Minibinder variants against Ten1

The starting design is a helical minibinder of 71 residues that rests on its target, the CST complex subunit Ten1 from Eurotiales, through helices 1 and 3 and the loop after each. All structures and binding effects here are computed estimates, plausible but not measured.

Target sequence: MNGPLPSTRAFLSDLPALPVNSKVRFLGCVRTYNIQKGHLILEHNYPRQKPPQEPPSVAVDINAVLETITSEELSVGAWVNVLGYVRRIARSDDDSAVSPSHTNPVYVEAVMVFPAGAVALGEYERILQEALGVERRVRRTG

Starting design: NIIKEMNALVELPGFGKKIFDIIASFVRKQLKGNEKLKKEFEKFLKQLEFSYSENNPEVQKLKKVFEEVKQ

A model of the two together, with the target as the first chain:
């Protein structure tokens, strides 16, 4: 009945603005791996942030893919592709969690994580930004 | 690294049929007799299905070529 949809390519900084349960594909650089939670924290400084501002980041739940992930994808500084679904972050038990952005806090439930290819990051950023700009204009249809 | 090269070909939005044909040629030439590479390529195919959907005709063609090589 419903066929599978293609994923949305996005910058990880754009993920909070997507509808919950959006099927996504994005690049990120491993900042850290929280073994206890099974979460990979990825960052990608686009749009560019100047210190002391931190680069945009997102938590990726890799528990469902632990048997397929290798040490390459877990290494700090590694660039990886993530394919998965945008989920809402559950509030902490004491409700003290603060949204890190001006939209709803999110994490990504990973379906696949694998190394980034040899594409220069600047070219990726330029081409993806152009593609998203075209998509936005087409969607407005005006 | 062959898998990394293939990942680079599909990381950018908007690549077309030519890229899929390059990948198909690689599968025919390189995967036969290499079980480790076949397993890695199987994971690559799953990402293509996720990224472009299972209904994408180029993905379906690649799956067919891979099935021919798995024998």
């Amino acid at each position: 009945m419903n066929g599978p949809l293609p994923s949305t390519r996005a910058f990880l900084s754009d993920l909070p603005a997507l509808p919950v349960n959006s099927k996504v594909r994005f690049l990120g650089c491993v900042r850290t791996y929280n073994i206890q939670k099974g979460h990979l924290i990825l960052e990608h400084n686009y749009p560019r942030q100047k210190p002391p501002q931190e680069p945009p980041s997102v938590a990726v739940d890799i528990n469902a893919v632990l048997e397929t992930i290798t040490s390459e994808e877990l290494s700090v500084g590694a660039w990886v592709n993530v394919l998965g679904y945008v989920r809402r972050i559950a509030r902490s038990d004491d409700d003290s969690a603060v949204s890190p952005s001006h939209t709803n806090p999110v994490y990504v439930e990973a379906v696949m994580v694998f190394p980034a290819g040899a594409v220069a990051l600047g070219e990726y950023e330029r081409i993806l930004q152009e593609a998203l700009g075209v998509e936005r204009r087409v969607r407005r249809t005006g | 690294n062959i898998i990394k090269e293939m990942n680079a070909l599909v990381e950018l939005p908007g690549f077309g049929k030519k890229i899929f044909d390059i990948i198909a040629s690689f599968v025919r030439k390189q995967l036969k007799g290499n079980e480790k590479l076949k397993k890695e390529f199987e994971k690559f195919l799953k990402q293509l299905e996720f990224s472009y959907s299972e209904n994408n005709p180029e993905v379906q063609k690649l799956k067919k070529v891979f099935e021919e090589v798995k024998q």

In one patch, binder Glu11 ends helix 1 with hydrogen bonds to Ten1, and the following Leu12 and Pro13 lie against a target helix bearing Tyr124, Ile127 and Leu128. In the other, on helix 3, binder Phe50 covers a strand surface around target Leu83, Gly84 and Tyr85, while binder Gln47 and Ser51 hydrogen-bond to target Arg25. All substitutions are in the binder, and each design is made from the best so far, called the template.

Design 1. p.Gln47Arg/p.Phe50Arg changes two helix 3 residues: Gln47, which touches Ten1 Arg25, Met112 and Phe114, and Phe50, on the strand surface. The design scores far below the template. The model cannot place it reliably, plausibly because two positive charges suit neither a largely nonpolar surface nor the nearby target Lys23 and Arg25.

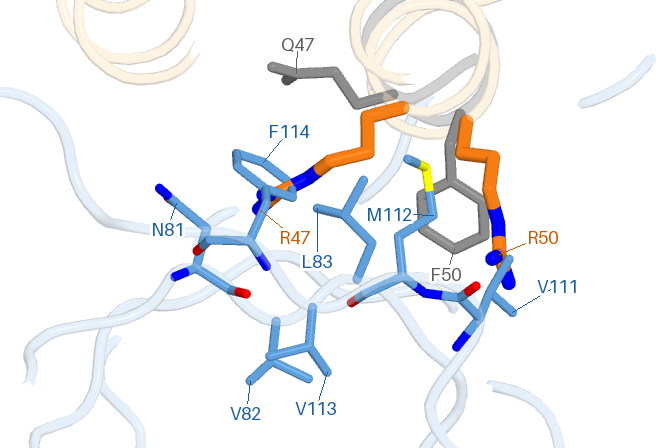
p.Gln47Arg/p.Phe50Arg is overlaid on the template's pose, with old side chains in gray, new ones in orange and target residues, including Leu83, Met112 and Phe114, in blue. These views use one predicted model apiece and draw its polar contacts as dashes; the text counts only contacts that most of the models share.

Design 2. p.Ser51Thr adds a methyl group to a helix 3 residue that bonds to Ten1 Arg25 and, backbone to backbone, to Ten1 Ser7. It is predicted to bind much better and becomes the template. Thr51 keeps both bonds and also leans on Arg25, while the backbone of binder Phe50 gains a bond to Ser7. The branched side chain may fill the site more snugly while keeping its hydroxyl in place.

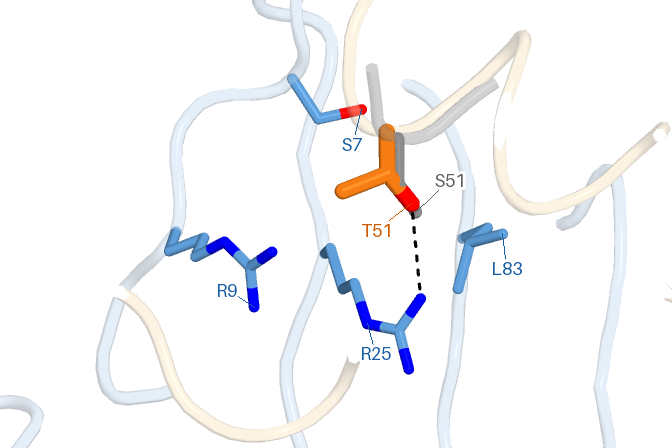
p.Ser51Thr is shown with target Ser7, Arg9, Arg25 and Leu83.

Design 3. p.Ala8Ser/p.Ser53Gly alters helix 1 Ala8, which rests on Ten1 Gly117, and loop residue Ser53, which bonds to the backbone of Ten1 Pro4 and touches Pro6. The design scores level with the template, which is retained. Ser8 bonds to the backbone of target Ala118, Gly53 makes little contact, and binder Glu11 loses its packing against target Gly117. Gains and losses may cancel, or neither position may matter much.

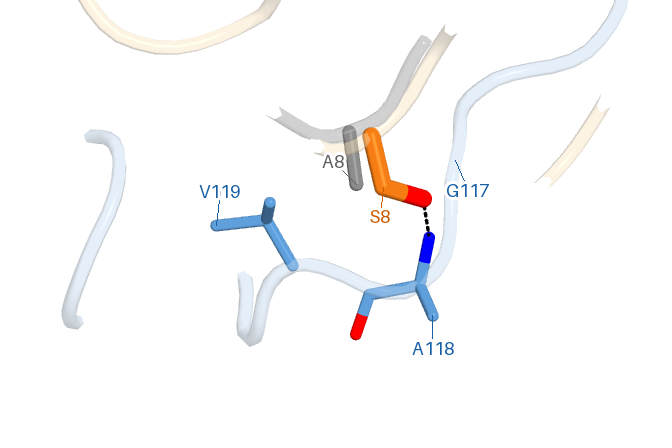
p.Ala8Ser appears beside target Gly117, Ala118 and Val119.

Design 4. p.Phe50Tyr adds a hydroxyl to the ring lying among Ten1 Ser7, Lys23, Leu83, Gly84, Tyr85 and Val111. This is expected to reduce affinity sharply. Tyr50 still meets Lys23, Leu83 and Val111 but no longer packs against the others. The site probably lacks room or a bonding partner for the hydroxyl, displacing the ring.

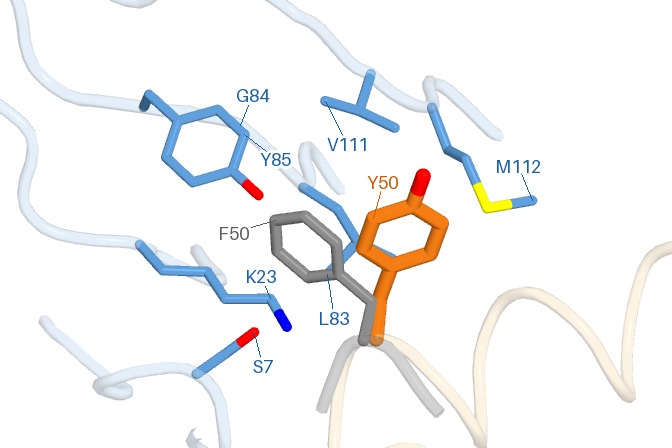
p.Phe50Tyr is drawn among target Lys23, Leu83, Gly84, Tyr85 and Val111.

Design 5. p.Lys43Arg replaces a helix 3 lysine that only grazes Ten1 Met112. The design scores above the template and takes its place. Arg43 lies against Met112 and bonds to the backbone of target Val113. Since the charge is unchanged, the gain likely comes from the reach and hydrogen-bonding geometry of the flat guanidinium group.

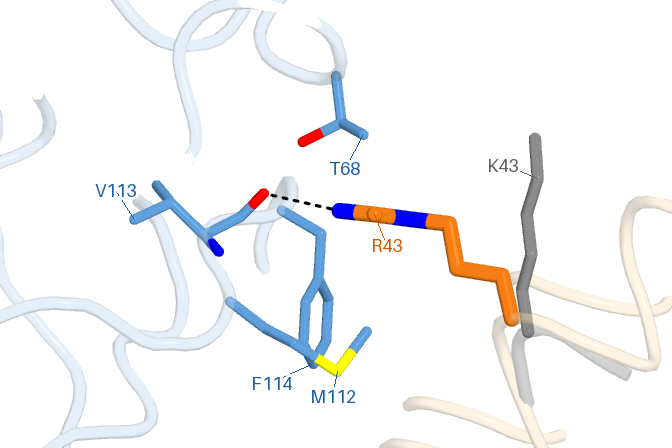
p.Lys43Arg is shown with target Thr68, Met112, Val113 and Phe114.

Design 6. p.Glu11Lys/p.Phe50Leu involves both patches. Glu11 bonds to Ten1 Asn81, to the Gly117 backbone and, through its own backbone, to Arg9; Phe50 covers the strand surface. Predicted binding is much worse, and no dependable complex emerges. Lysine cannot accept hydrogen bonds as glutamate does, and leucine lacks a broad flat face, so either could be responsible.

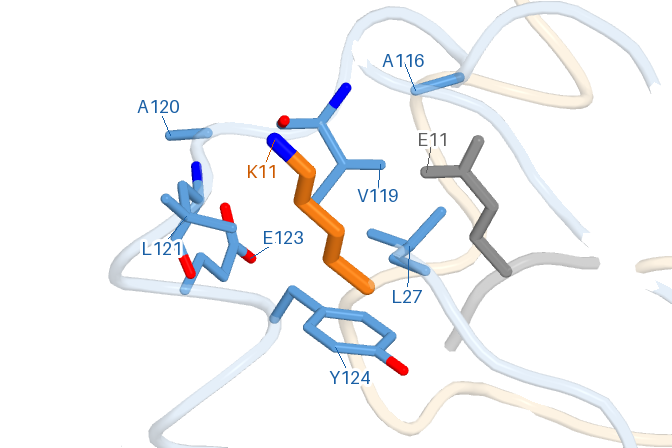
p.Glu11Lys is overlaid on the template's pose near target Leu27, Ala116, Val119 and Tyr124.

Design 7. p.Glu11Ile/p.Leu12Phe replaces the same glutamate and the adjacent loop leucine, which nestles against Ten1 Val119, Tyr124 and Ile127. The pair scores far below the template. Its placement is uncertain, but isoleucine cannot make side-chain hydrogen bonds, and phenylalanine may be too bulky for the leucine's niche.

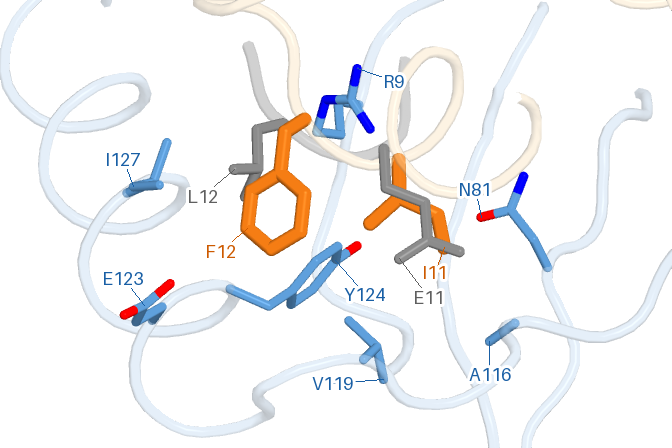
p.Glu11Ile/p.Leu12Phe appears with target Asn81, Val119, Tyr124 and Ile127.

Design 8. p.Thr51Asp puts a negative charge where threonine bonds to Ten1 Ser7 and Arg25. A large reduction in affinity is expected. Asp51 nevertheless forms salt bridges with target Arg9 and Arg25 and an added bond to Ser7, while binder Phe50 loses its backbone bond to Ser7 and binder Ser53 leaves target Pro6. The cost of stripping water from a carboxylate and disturbing its neighbours may outweigh the charge pairing.

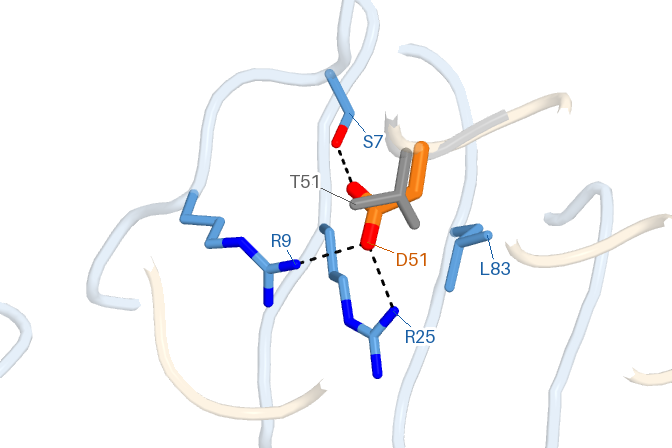
p.Thr51Asp is drawn beside target Ser7, Arg9 and Arg25.

Design 9. In p.Val10Met/p.Phe50Ile, the helix 1 valine whose backbone bonds to Ten1 Arg9 changes along with the ring over Ten1 Gly84. The design is predicted to bind far worse. It has no trustworthy docked arrangement. Loss of the ring is the likelier cause, since methionine could keep a backbone bond, but the substitutions are not separated.

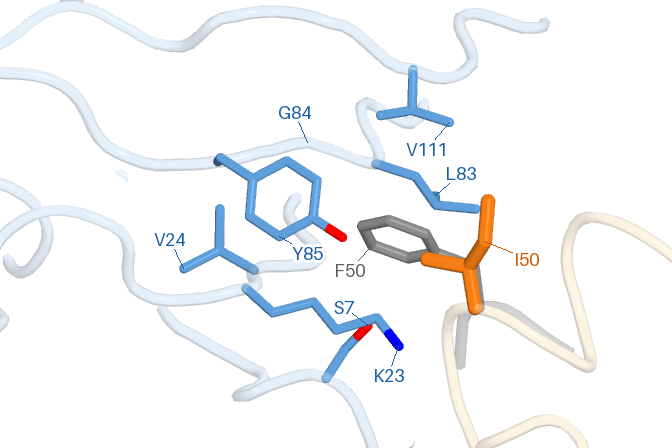
p.Phe50Ile is superimposed on the template's pose by target Leu83, Gly84 and Tyr85.

Design 10. p.Thr51Ser restores the starting residue at the position bonding to Ten1 Ser7 and Arg25. It scores far below the template. Ser51 keeps both bonds, but binder Glu11 loses packing against target Asn81 and Gly117, as does binder Pro13 against target Ile127. Together with design 2, this suggests that the methyl group helps seat the binder as a whole.

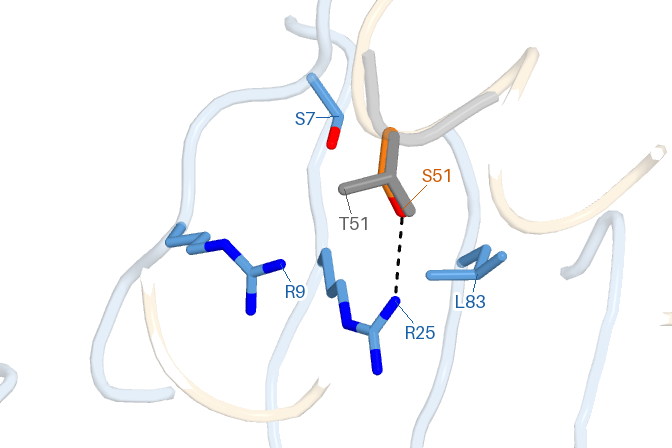
p.Thr51Ser is shown with target Ser7, Arg9, Arg25 and Leu83.

Design 11. p.Glu11Ser/p.Pro13Tyr shortens the glutamate that reaches Ten1 Asn81 and Gly117 and replaces the loop proline touching Ten1 Arg9, Ile127, Leu128 and Ala131. The substitutions are expected to reduce affinity greatly. Ser11 bonds to target Arg9, Arg25 and Asn81 but not Gly117, and Tyr13 retains only Ile127. Binder Val10 and Tyr52 also lose their bonds to Arg9, suggesting a disturbance beyond the two substituted sites.

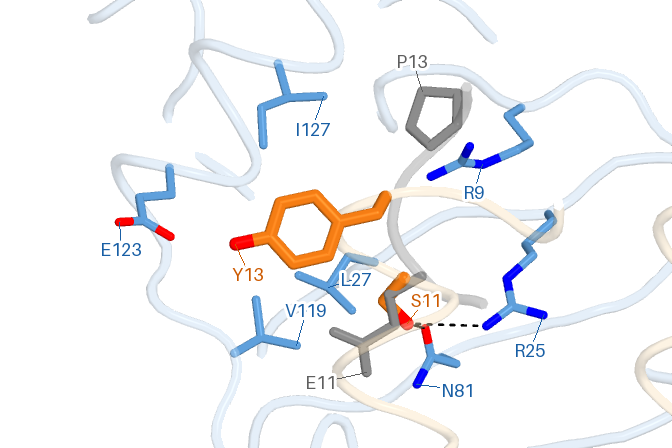
p.Glu11Ser/p.Pro13Tyr appears with target Arg9, Arg25, Asn81 and Ile127.

Design 12. p.Phe50Val/p.Asn55Val exchanges the ring on the strand surface and a loop asparagine that just brushes Ten1 Pro4. Binding is predicted to be much worse, and the model settles on no convincing orientation. Valine is probably too short to cover the ring's footprint, though Val55 may also contribute.

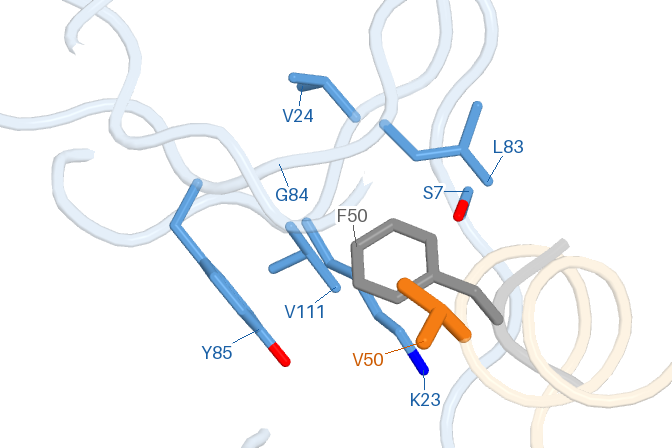
p.Phe50Val is overlaid on the template's pose near target Lys23, Leu83, Tyr85 and Val111.

Design 13. p.Pro13Leu changes only the proline that lies against Ten1 Arg9 and the helix carrying Ile127. The design scores far below the template. Leu13 finds no lasting contact, and the patch rearranges: binder Asn7 trades target Phe114 for a bond to Arg25, binder Val10 loses target Arg9, and binder Glu11 forms salt bridges with both arginines. Proline's compact, rigid ring likely both fits the surface and shapes the loop.

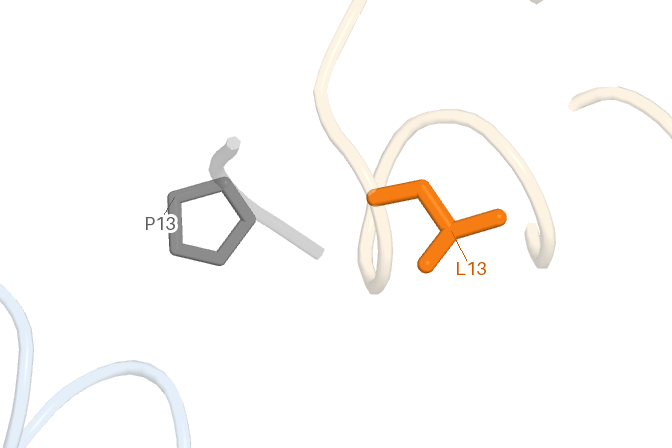
p.Pro13Leu is shown with the old binder laid onto the new pose and no target residue near enough to draw.

Design 14. p.Glu49Gly/p.Phe50Ile replaces a helix 3 glutamate that scarcely reaches Ten1 Lys23, together with the neighbouring ring on the strands. Expected affinity drops steeply, and the binding mode is unresolved. Glycine may loosen the helix, but the substitution shared with design 9 again points to loss of the ring.

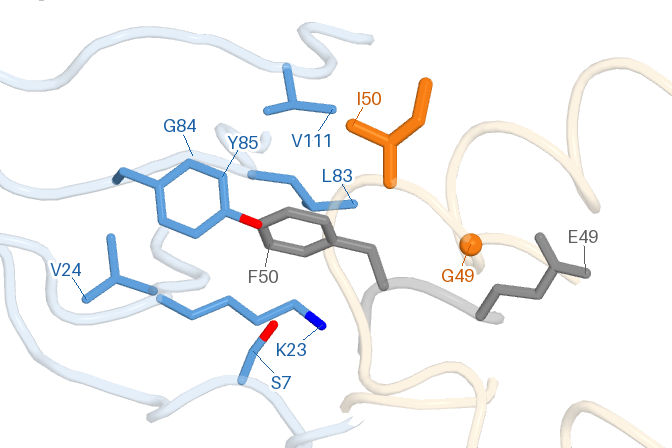
p.Glu49Gly/p.Phe50Ile is superimposed on the template's pose by target Lys23, Leu83, Gly84 and Tyr85.

Design 15. p.Phe26Leu/p.Tyr52Val changes Phe26 in helix 2, which has no persistent target contact, and Tyr52 in helix 3, which bonds to Ten1 Arg9. The design is predicted to bind better and becomes the template. Leu26 stays out of the interface, and Val52 only skims target Pro6. Binder Leu12 gains contact with target Glu123, while binder Ala8 and Glu11 lose some packing. These contacts do not explain the gain, and neither substitution can be credited alone.

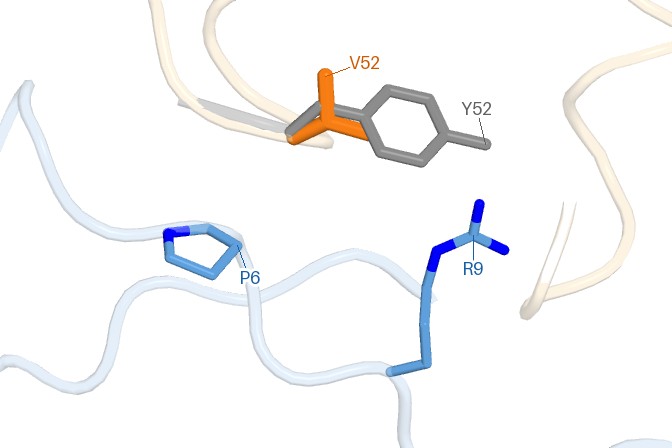
p.Tyr52Val is drawn beside target Pro6 and Arg9.

Design 16. p.Thr51Trp places an indole where threonine bonds to Ten1 Ser7 and Arg25 and leans on the latter. It scores far below the template, with no reliable bound structure. A site where the two backbones come close enough to bond probably cannot hold so large a side chain.

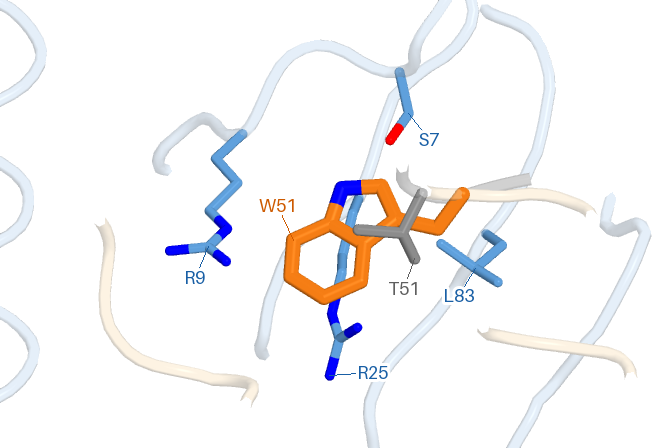
p.Thr51Trp is shown with target Ser7, Arg9, Arg25 and Leu83.

The best overall is design 15, which carries p.Phe26Leu/p.Lys43Arg/p.Ser51Thr/p.Tyr52Val. It scores far above the starting design, and its interface is predicted with confidence.

Final design: NIIKEMNALVELPGFGKKIFDIIASLVRKQLKGNEKLKKEFERFLKQLEFTVSENNPEVQKLKKVFEEVKQ

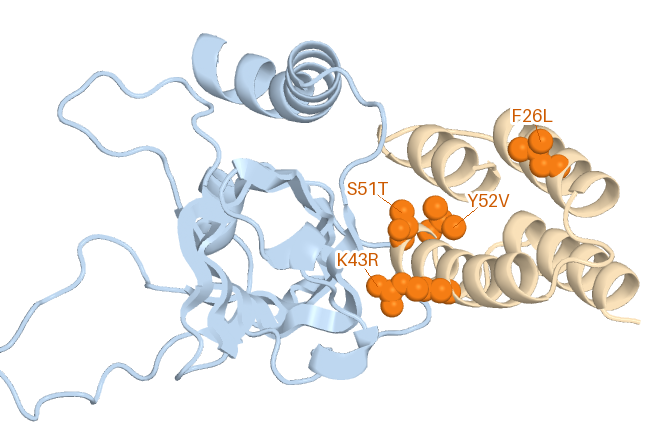
The final complex is shown with Ten1 in pale blue, the binder in pale orange and the side chains that differ from the start as orange spheres.

On binder helix 3, the predictions favor phenylalanine at 50, covering Ten1 Leu83, Gly84, Tyr85 and Val111, and threonine at 51, small, branched and neutral, against Ten1 Ser7 and Arg25. Arginine is preferred to lysine at 43, where it reaches the backbone of target Val113. Binder Gln47 links target Arg25, Met112 and Phe114, although it is never varied alone.

In the other patch, the predictions favor proline at 13 against the target helix. They also support keeping a hydrogen-bonding glutamate at 11 and an aliphatic leucine at 12, on the evidence of paired substitutions only. Binder positions 8 and 53 appear to tolerate the small residues tried, and leucine at 26 with valine at 52 is favored as a pair.

The changes to avoid are a hydroxyl on the ring at 50, probably any aliphatic or charged replacement of it, serine, aspartate or tryptophan at 51, and a larger residue in place of Pro13. New salt bridges to Ten1 Arg9 and Arg25 seem a poor exchange for close fit, since both designs that form them are predicted to bind much worse.